The binder covered a mostly loop surface of a DUF7668 domain-containing protein from Pseudomonadota, where two loop segments lay beside helical residues and mixed aliphatic, aromatic and polar side chains. It was an antibody Fv, altered stepwise, with each mutant compared against the baseline, the best design up to that point. All structures and binding effects came from computation rather than measurement.

Target sequence: MQSMDCAAVDLVKHVVELLVAGEFDAAAQVASYSRLSAEDIAEAIRSYGCILINPPSHVWQELDVISVAIAAQPTWSVVCNLWTLEEGRSDLSLVCTIAMPAGIDGPSIEIDGIYVR

Starting Fv: VH: EVQLQESGPSLVKPSQTLSLTCSVTGDSITSEIWSWIRKFPGNKLEYMGYISYGGSAYYHPSLKSRISITRDTSKNQYYLQLNSVTTEDTATYYCASVTGDVWGAGTTVTVSS VL: DIVLTQSPATLSVTPGDSVSLSCRASQSLDKKVHWYQQKSHESPRLLIKYASTLESGIPSRFSGSGSGTDFTLSINSVETEDFGMYFCQQQKKLPLTFGGGTKLEIK

Structure prediction before any mutation:
Amino acid sequence: MQSMDCAAVDLVKHVVELLVAGEFDAAAQVASYSRLSAEDIAEAIRSYGCILINPPSHVWQELDVISVAIAAQPTWSVVCNLWTLEEGRSDLSLVCTIAMPAGIDGPSIEIDGIYVR
Amino acid sequence: EVQLQESGPSLVKPSQTLSLTCSVTGDSITSEIWSWIRKFPGNKLEYMGYISYGGSAYYHPSLKSRISITRDTSKNQYYLQLNSVTTEDTATYYCASVTGDVWGAGTTVTVSS
Amino acid sequence: DIVLTQSPATLSVTPGDSVSLSCRASQSLDKKVHWYQQKSHESPRLLIKYASTLESGIPSRFSGSGSGTDFTLSINSVETEDFGMYFCQQQKKLPLTFGGGTKLEIK
Repeated sequence: MQSMDCAAVDLVKHVVELLVAGEFDAAAQVASYSRLSAEDIAEAIRSYGCILINPPSHVWQELDVISVAIAAQPTWSVVCNLWTLEEGRSDLSLVCTIAMPAGIDGPSIEIDGIYVR
Repeated sequence: EVQLQESGPSLVKPSQTLSLTCSVTGDSITSEIWSWIRKFPGNKLEYMGYISYGGSAYYHPSLKSRISITRDTSKNQYYLQLNSVTTEDTATYYCASVTGDVWGAGTTVTVSS
Repeated sequence: DIVLTQSPATLSVTPGDSVSLSCRASQSLDKKVHWYQQKSHESPRLLIKYASTLESGIPSRFSGSGSGTDFTLSINSVETEDFGMYFCQQQKKLPLTFGGGTKLEIK
């Protein structure tokens, strides 16, 4: 199992918590690079039509993570199922890229998409 | 069979803190989302909030400054704390699953001098 | 907040009558409405979920219909145990809200 540094996992968790709180501007701002605007994020969640909730704690130990071997710095692709009041674990997923660039304190995150899988 | 039982005081003085316990049997409190709901005199129901799988809570915006919902997984209990109560907090308080298929019997709390 | 308006506030009927209770939402809920019964001295009891799905153990004389903003709970041939309060509740958007209720009473 590929695992990320605790700080990187905490960053993914923080983004999910912002999505659950409906703080889409803040979520986009945490991601220095986001392919989705705050409005794109809001629309993806609204069109799915369920109420997001915070995942149980075991989720953060079991993230679906793939190391990106060709990257110039340590980089991971992460898929995180979102959770809903209606379904529990849902088919709606946050897809993001985590990097540990040289010369920067801690990890950075890019929001790649919010997709139904 | 899942059962919920509320416990706590039936009388609380204004400005004090209302504390209630919901004891859950027949299911783990980490396997479901659990809520607090109250019914005022006059038959009005209010969803006060809930505690989710991971232990995070949601609170009704009108209560957010004075409500806390917590749990103790080792005792299979979750709790309501409502600070700075007034007579307008007089109600019957229920614990329930968030889906509403299981409810406690309810406990009537009067806020009075 | 999504406001649910229930009508009538009180409905007086004789056992054997068939009745319909209305719940109207201030914005579209799609089908994310649930119906509860509460008899005197009892906790609420879930009857119908998602507008039309009958909860396990609920008599078939209860049914629900509607989508969007207008929802109906129907009781075919009211029985004496059916008297009490009926509430609709929305699960579309936080905060979750209840209607003001309809009292079904004997006349």

Numbering runs sequentially along each chain rather than by an antibody scheme. Binder residues are marked heavy or light, and unmarked residues belong to the target. In the starting model, heavy Ile33, heavy Tyr50, heavy Val98 and light Gln91 gathered around Leu85. CDR-H2 lay along the Ile53 to Pro56 stretch, while light Leu94 met Ile51 and light Lys32 reached Gly49 and Glu86.

The first mutant was heavy Ser52Asp + light Asp30Arg. The serine, in CDR-H2, only grazed Asn54, and the aspartate, in CDR-L1, had no stable contact. The pair was predicted to stabilize the complex greatly and became the baseline. Heavy Asp52 packed against Ile53 and Asn54 and hydrogen-bonded to both the backbone and side chain of Asn54. Heavy Gly54 gained a backbone hydrogen bond with Pro55, although heavy Tyr53 lost Gly88 and heavy Ser56 its packing on Asn54. Since light Arg30 made no lasting contact, the carboxylate's hydrogen bonds were the likelier cause, but neither change was tested alone.

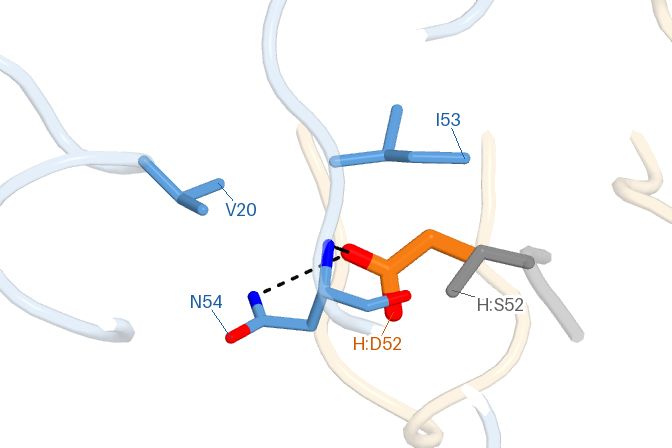
Heavy Ser52Asp beside Val20, Ile53 and Asn54, with the old side chain in gray, the new one in orange and target residues in blue. Each close-up shows one of several predicted models, with close polar atoms joined by dashes; the text goes by what most predictions agree on, which may be fewer bonds.

Light Tyr50Asn replaced a CDR-L2 ring that just brushed Glu86. This change was predicted to destabilize the complex. The asparagine did not engage the target, and light Lys32 lost both its hydrogen bond to the Gly49 backbone and its salt bridge with Glu86. The tyrosine may therefore have served mainly to hold that lysine in position.

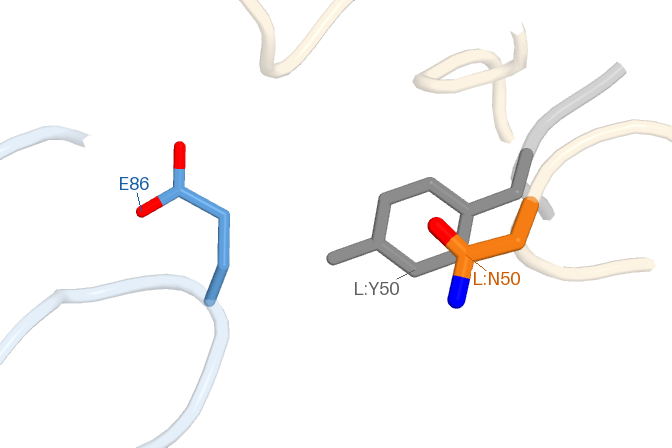
Light Tyr50Asn near Glu86.

Heavy Tyr53Phe removed the hydroxyl from a CDR-H2 ring resting on Ile53, Pro55, Pro56 and Trp83. Predicted stability was essentially unchanged, and the baseline kept its tyrosine. Phenylalanine covered the same residues, suggesting that this largely nonpolar patch had little use for the hydroxyl.

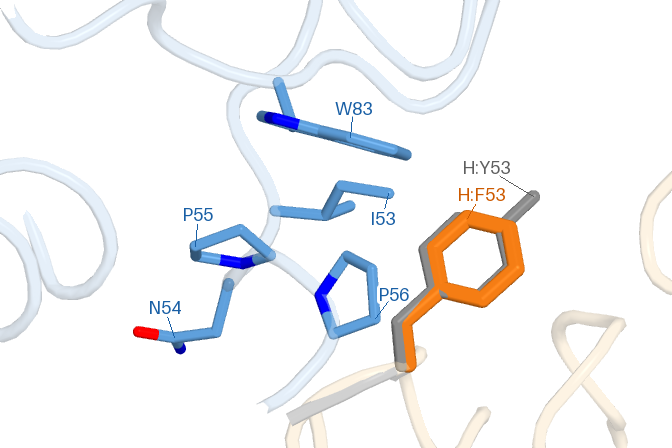
Heavy Tyr53Phe against Ile53, Asn54, Pro55, Pro56 and Trp83.

Light Lys32Ser shortened the CDR-L1 side chain that bonded to the Gly49 backbone and paired with Glu86. It was predicted to destabilize the complex severely. Serine made no persistent contact, presumably because it had neither the reach nor the positive charge to link a backbone carbonyl and a carboxylate.

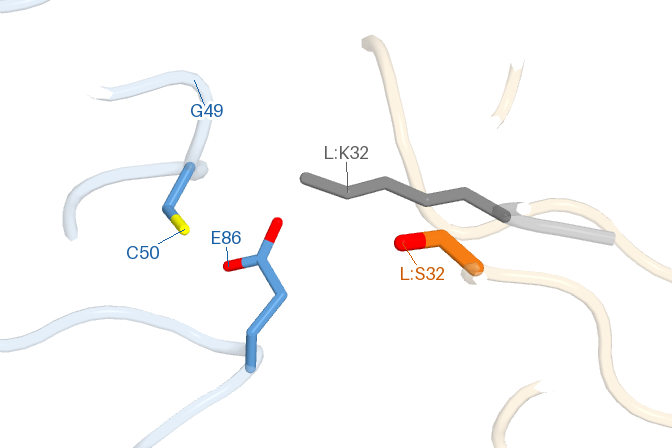
Light Lys32Ser with Gly49, Cys50 and Glu86.

Heavy Tyr53Trp + light Leu94Ile altered the ring on the proline and Trp83 patch together with the CDR-L3 leucine on Ile51. Marked destabilization was predicted. The mutant could not be placed reliably on the target, so its contacts were unknown. The indole may have been too bulky, or the β-branched isoleucine the wrong shape.

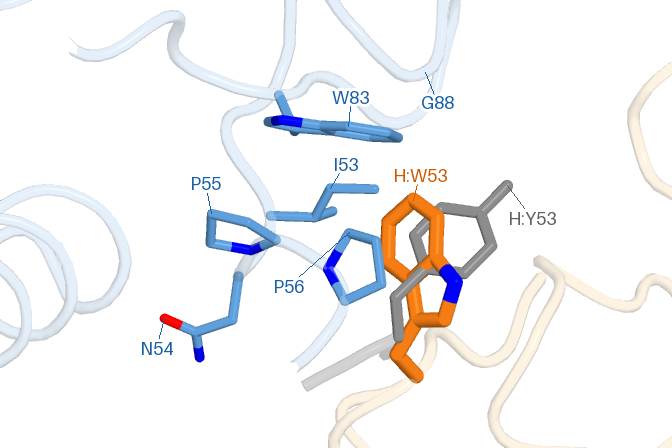
Heavy Tyr53Trp with Ile53, Asn54, Pro55, Pro56, Trp83 and Gly88.

In heavy Tyr53Gln + heavy Ser56Asn, amides replaced the same ring and the CDR-H2 serine that hydrogen-bonded to Asn54. The combination was predicted to destabilize the complex strongly, and no dependable binding mode emerged. Glutamine was probably a poor cover for a nonpolar patch, though the longer side chain at heavy position 56 could also have been responsible.

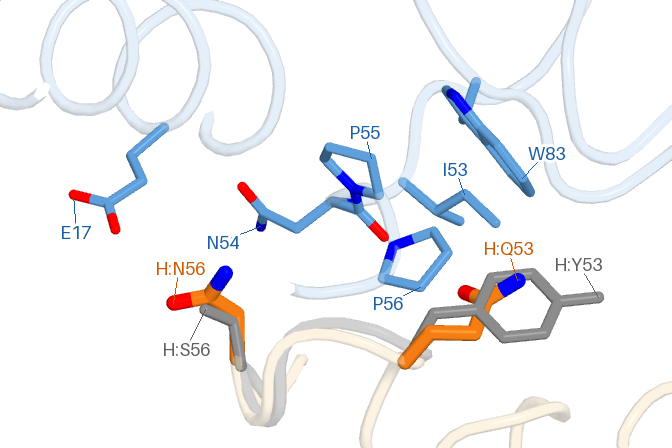
Heavy Tyr53Gln + heavy Ser56Asn, superposed on the baseline pose, with Glu17, Ile53 to Pro56 and Trp83.

Heavy Tyr53Lys + heavy Ser56Gly revisited those two contacts, the packing ring and the hydroxyl bonded to Asn54. Here too the complex was predicted to be far less stable, with its arrangement uncertain. A charge brought to a hydrophobic surface and the removal of a hydrogen-bonding group were both plausible costs.

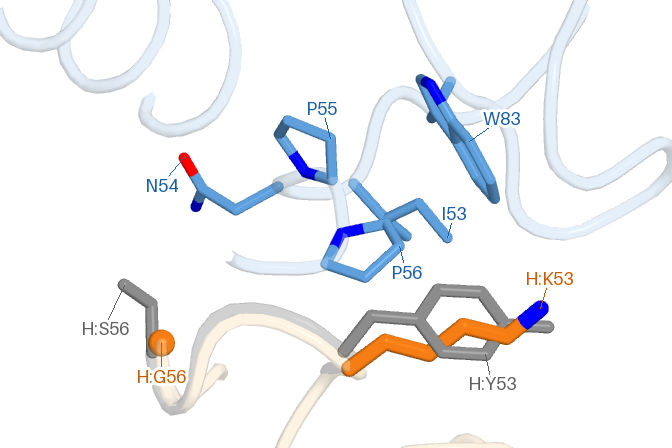
Heavy Tyr53Lys + heavy Ser56Gly, superposed on the baseline pose, with Ile53 to Pro56 and Trp83.

Heavy Ser56Asp + light Tyr50Ser combined a change at the serine bonded to Asn54 with one at the tyrosine skirting Glu86. The pair was predicted to destabilize the complex substantially and gave no trustworthy model. Losing the light-chain ring had already been unfavorable alone, so the aspartate's share was unclear, although a second carboxylate near heavy Asp52 might have been repelled.

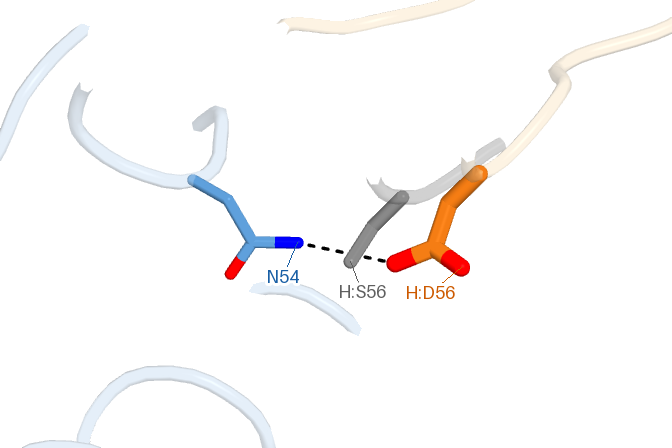
Heavy Ser56Asp next to Asn54.

Heavy Tyr50Ile + light Leu94Arg exchanged the CDR-H2 ring on Leu85 and the leucine on Ile51. The prediction was a large destabilization. The arginine still lay against Ile51 and hydrogen-bonded to the Val20 backbone, but the isoleucine hardly reached Leu85 and the binder shifted. Heavy Asp52 lost its packing and side-chain hydrogen bond with Asn54, and heavy Gly54 its bond with Pro55. The new bond apparently did not repay the disturbance to CDR-H2.

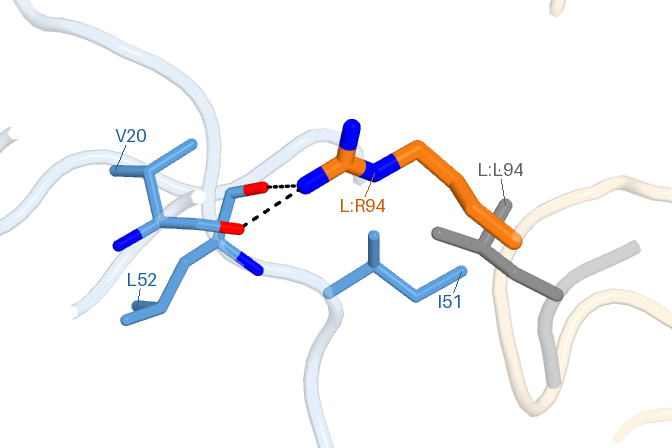
Light Leu94Arg with Val20, Ile51 and Leu52.

Heavy Asp52Lys + heavy Ser56Thr changed both side chains that hydrogen-bonded to Asn54. This mutant was predicted to destabilize the complex sharply, and its position on the target was unresolved. Lysine is longer than aspartate and cannot accept hydrogen bonds through its side chain, which offered one explanation, but the added methyl of threonine could not be excluded.

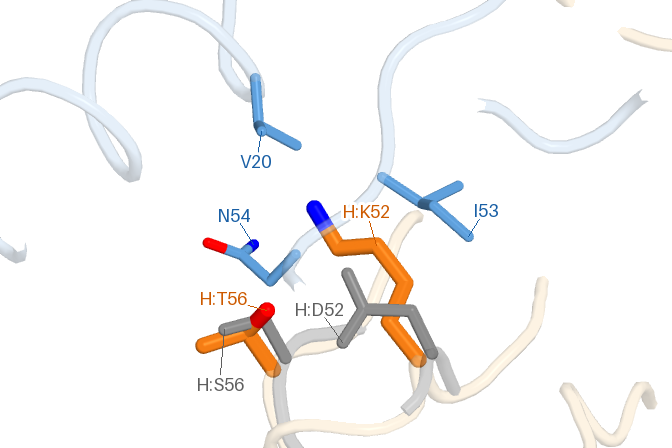
Heavy Asp52Lys + heavy Ser56Thr, superposed on the baseline pose, with Val20, Ile53 and Asn54.

Heavy Val98Ser + light Tyr50His replaced the CDR-H3 valine on Leu85 and the tyrosine at the edge of Glu86. Together they were predicted to leave the complex much less stable, without a well-defined pose. Serine would have offered Leu85 less hydrophobic surface, and histidine may have supported light Lys32 less well.

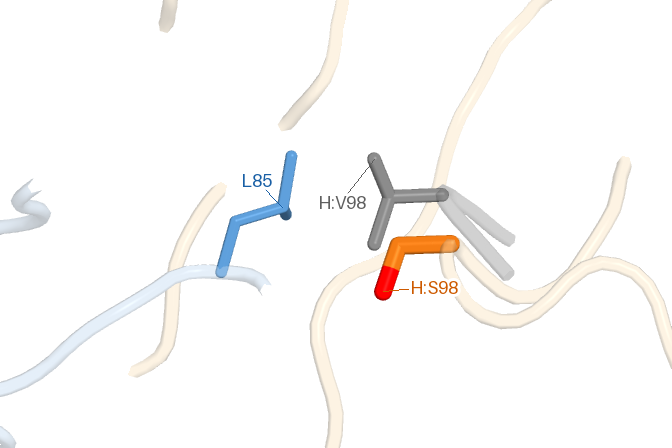
Heavy Val98Ser beside Leu85.

Heavy Ile33Val trimmed one carbon from a CDR-H1 residue touching Ile53 and Leu85. The change was predicted to stabilize the complex and was carried forward. Valine kept Leu85 but gave up Ile53, while heavy Gly54 gained a backbone hydrogen bond with Asn54. The smaller side chain perhaps allowed CDR-H2 to settle more closely against the target loop.

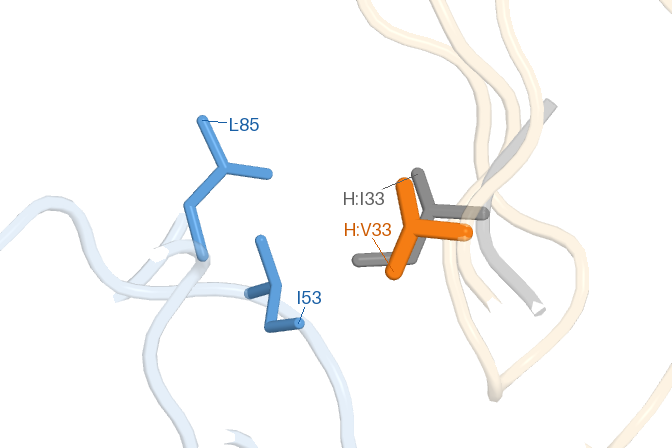
Heavy Ile33Val with Ile53 and Leu85.

Heavy Tyr50Ile + heavy Gly54Met altered the ring on Leu85 and the glycine whose backbone bonded to Asn54 and Pro55. On this new baseline, the pair was predicted to destabilize the complex considerably. Isoleucine maintained contact with Leu85, methionine packed against Asn54 and Pro55, and heavy Tyr58 reached Val20, but the backbone bonds at heavy position 54 disappeared. Glycine may have permitted a conformation that those bonds required, although heavy Tyr50Ile had now appeared in two unfavorable mutants.

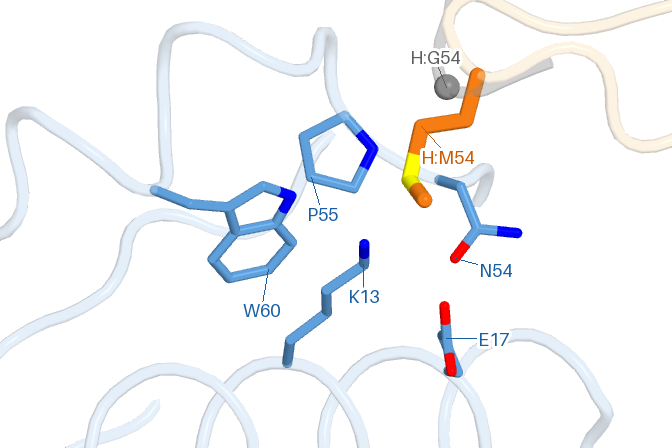
Heavy Gly54Met with Lys13, Glu17, Asn54, Pro55 and Trp60.

Light Gln91Phe put a ring in place of the CDR-L3 glutamine lying against Leu85. The predicted effect on the complex was neutral, and the glutamine was retained. Phenylalanine packed against Glu86 instead, seemingly trading one modest contact for another.

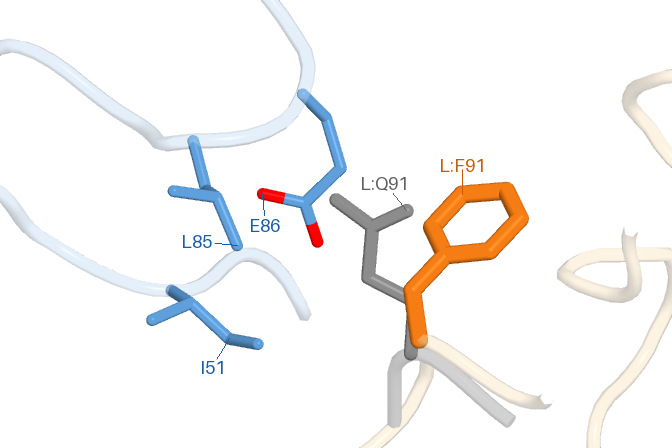
Light Gln91Phe with Ile51, Leu85 and Glu86.

Heavy Asp52Ser + light Lys92Tyr reverted the aspartate engaged with Ile53 and Asn54 and changed a CDR-L3 lysine in marginal contact with Ile51. Pronounced destabilization of the complex was predicted. The serine only skimmed Ile53 and Asn54, as the tyrosine did Arg46 and Ile51. Heavy Tyr53 also lost Pro55, and heavy Gly54 its bond with Asn54. This roughly mirrored the first mutant and supported a role for the aspartate in anchoring CDR-H2, though again a second change was present.

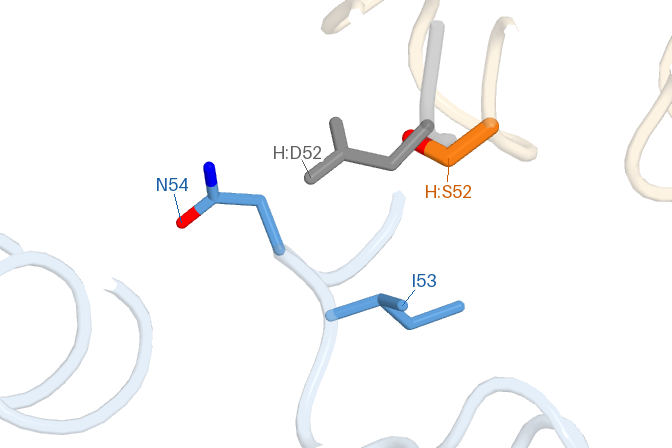
Heavy Asp52Ser beside Ile53 and Asn54.

Heavy Val33Lys + heavy Val98Ile enlarged two valines that both rested on Leu85. They were predicted to destabilize the complex greatly, and no credible pose was obtained. Crowding, or a buried charge beside Leu85, would be consistent with the earlier preference for valine over isoleucine at heavy position 33.

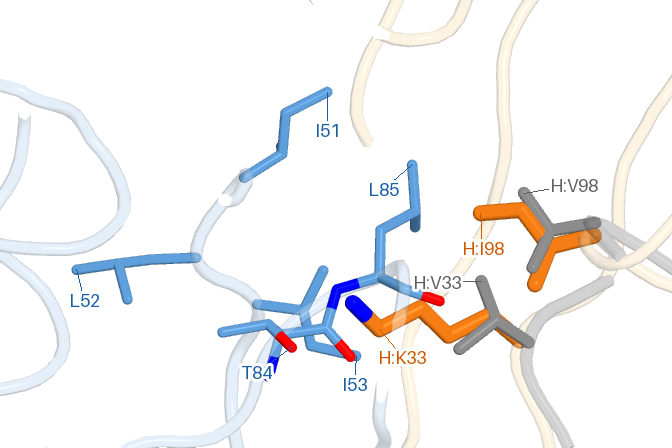
Heavy Val33Lys + heavy Val98Ile, superposed on the baseline pose, with Ile51, Leu52, Ile53, Thr84 and Leu85.

Heavy Tyr53Leu + light Leu29Val replaced the ring on Ile53, Pro55, Pro56 and Trp83, along with a CDR-L1 leucine that had no regular target contact. The pair was predicted to stabilize the complex and was adopted. Heavy Leu53 kept all those partners except Pro55, and light Val29 remained off the interface. The patch thus appeared not to require an aromatic ring, but the contacts did not explain the gain, which could have come from either change.

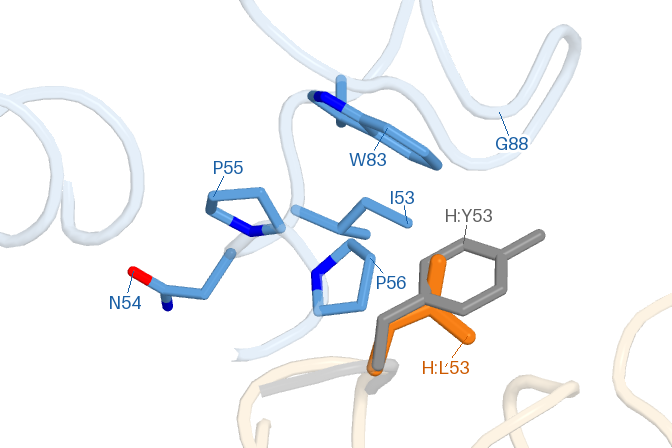
Heavy Tyr53Leu with Ile53 to Pro56, Trp83 and Gly88.

That mutant was the best design overall, carrying heavy Ile33Val + Ser52Asp + Tyr53Leu and light Leu29Val + Asp30Arg. Its interface was modelled with confidence, and its complex was predicted to be far more stable than the starting one.

Final Fv: VH: EVQLQESGPSLVKPSQTLSLTCSVTGDSITSEVWSWIRKFPGNKLEYMGYIDLGGSAYYHPSLKSRISITRDTSKNQYYLQLNSVTTEDTATYYCASVTGDVWGAGTTVTVSS VL: DIVLTQSPATLSVTPGDSVSLSCRASQSVRKKVHWYQQKSHESPRLLIKYASTLESGIPSRFSGSGSGTDFTLSINSVETEDFGMYFCQQQKKLPLTFGGGTKLEIK

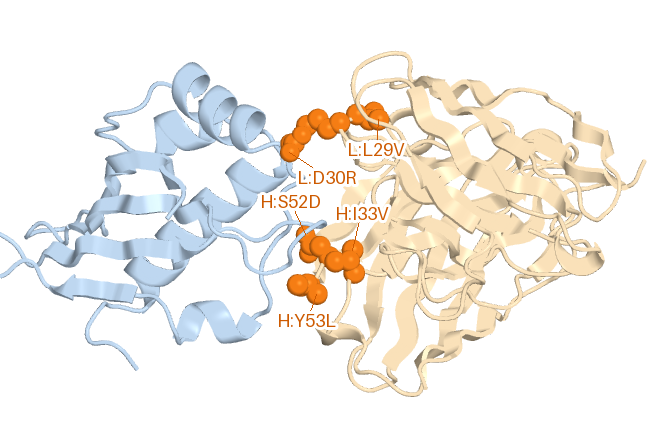
The whole final complex, with the target in pale blue, the binder in pale orange and side chains that differ from the start as orange spheres.

Taken together, the predictions favored a binder that met Asn54 and Pro55 with short hydrogen-bonding side chains and an unobstructed backbone: aspartate at heavy 52, glycine at heavy 54 and serine at heavy 56. The patch of Ile53, Pro56 and Trp83 suited a moderately sized hydrophobic residue at heavy 53, whether leucine, phenylalanine or tyrosine. Leu85 was best enclosed by valines at heavy 33 and 98 and tyrosine at heavy 50, while leucine at light 94 covered Ile51. Gly49 and Glu86 called for the long, positive lysine at light 32, probably supported by tyrosine at light 50, whereas light 91 tolerated glutamine or phenylalanine. The clearest things to avoid were replacing light Lys32 or light Tyr50 with small polar residues. On the weaker evidence of paired changes, the predictions also disfavored tryptophan, glutamine or lysine at heavy 53, charge or extra bulk at heavy 33 and 98, and new contacts gained at the expense of the CDR-H2 hydrogen bonds.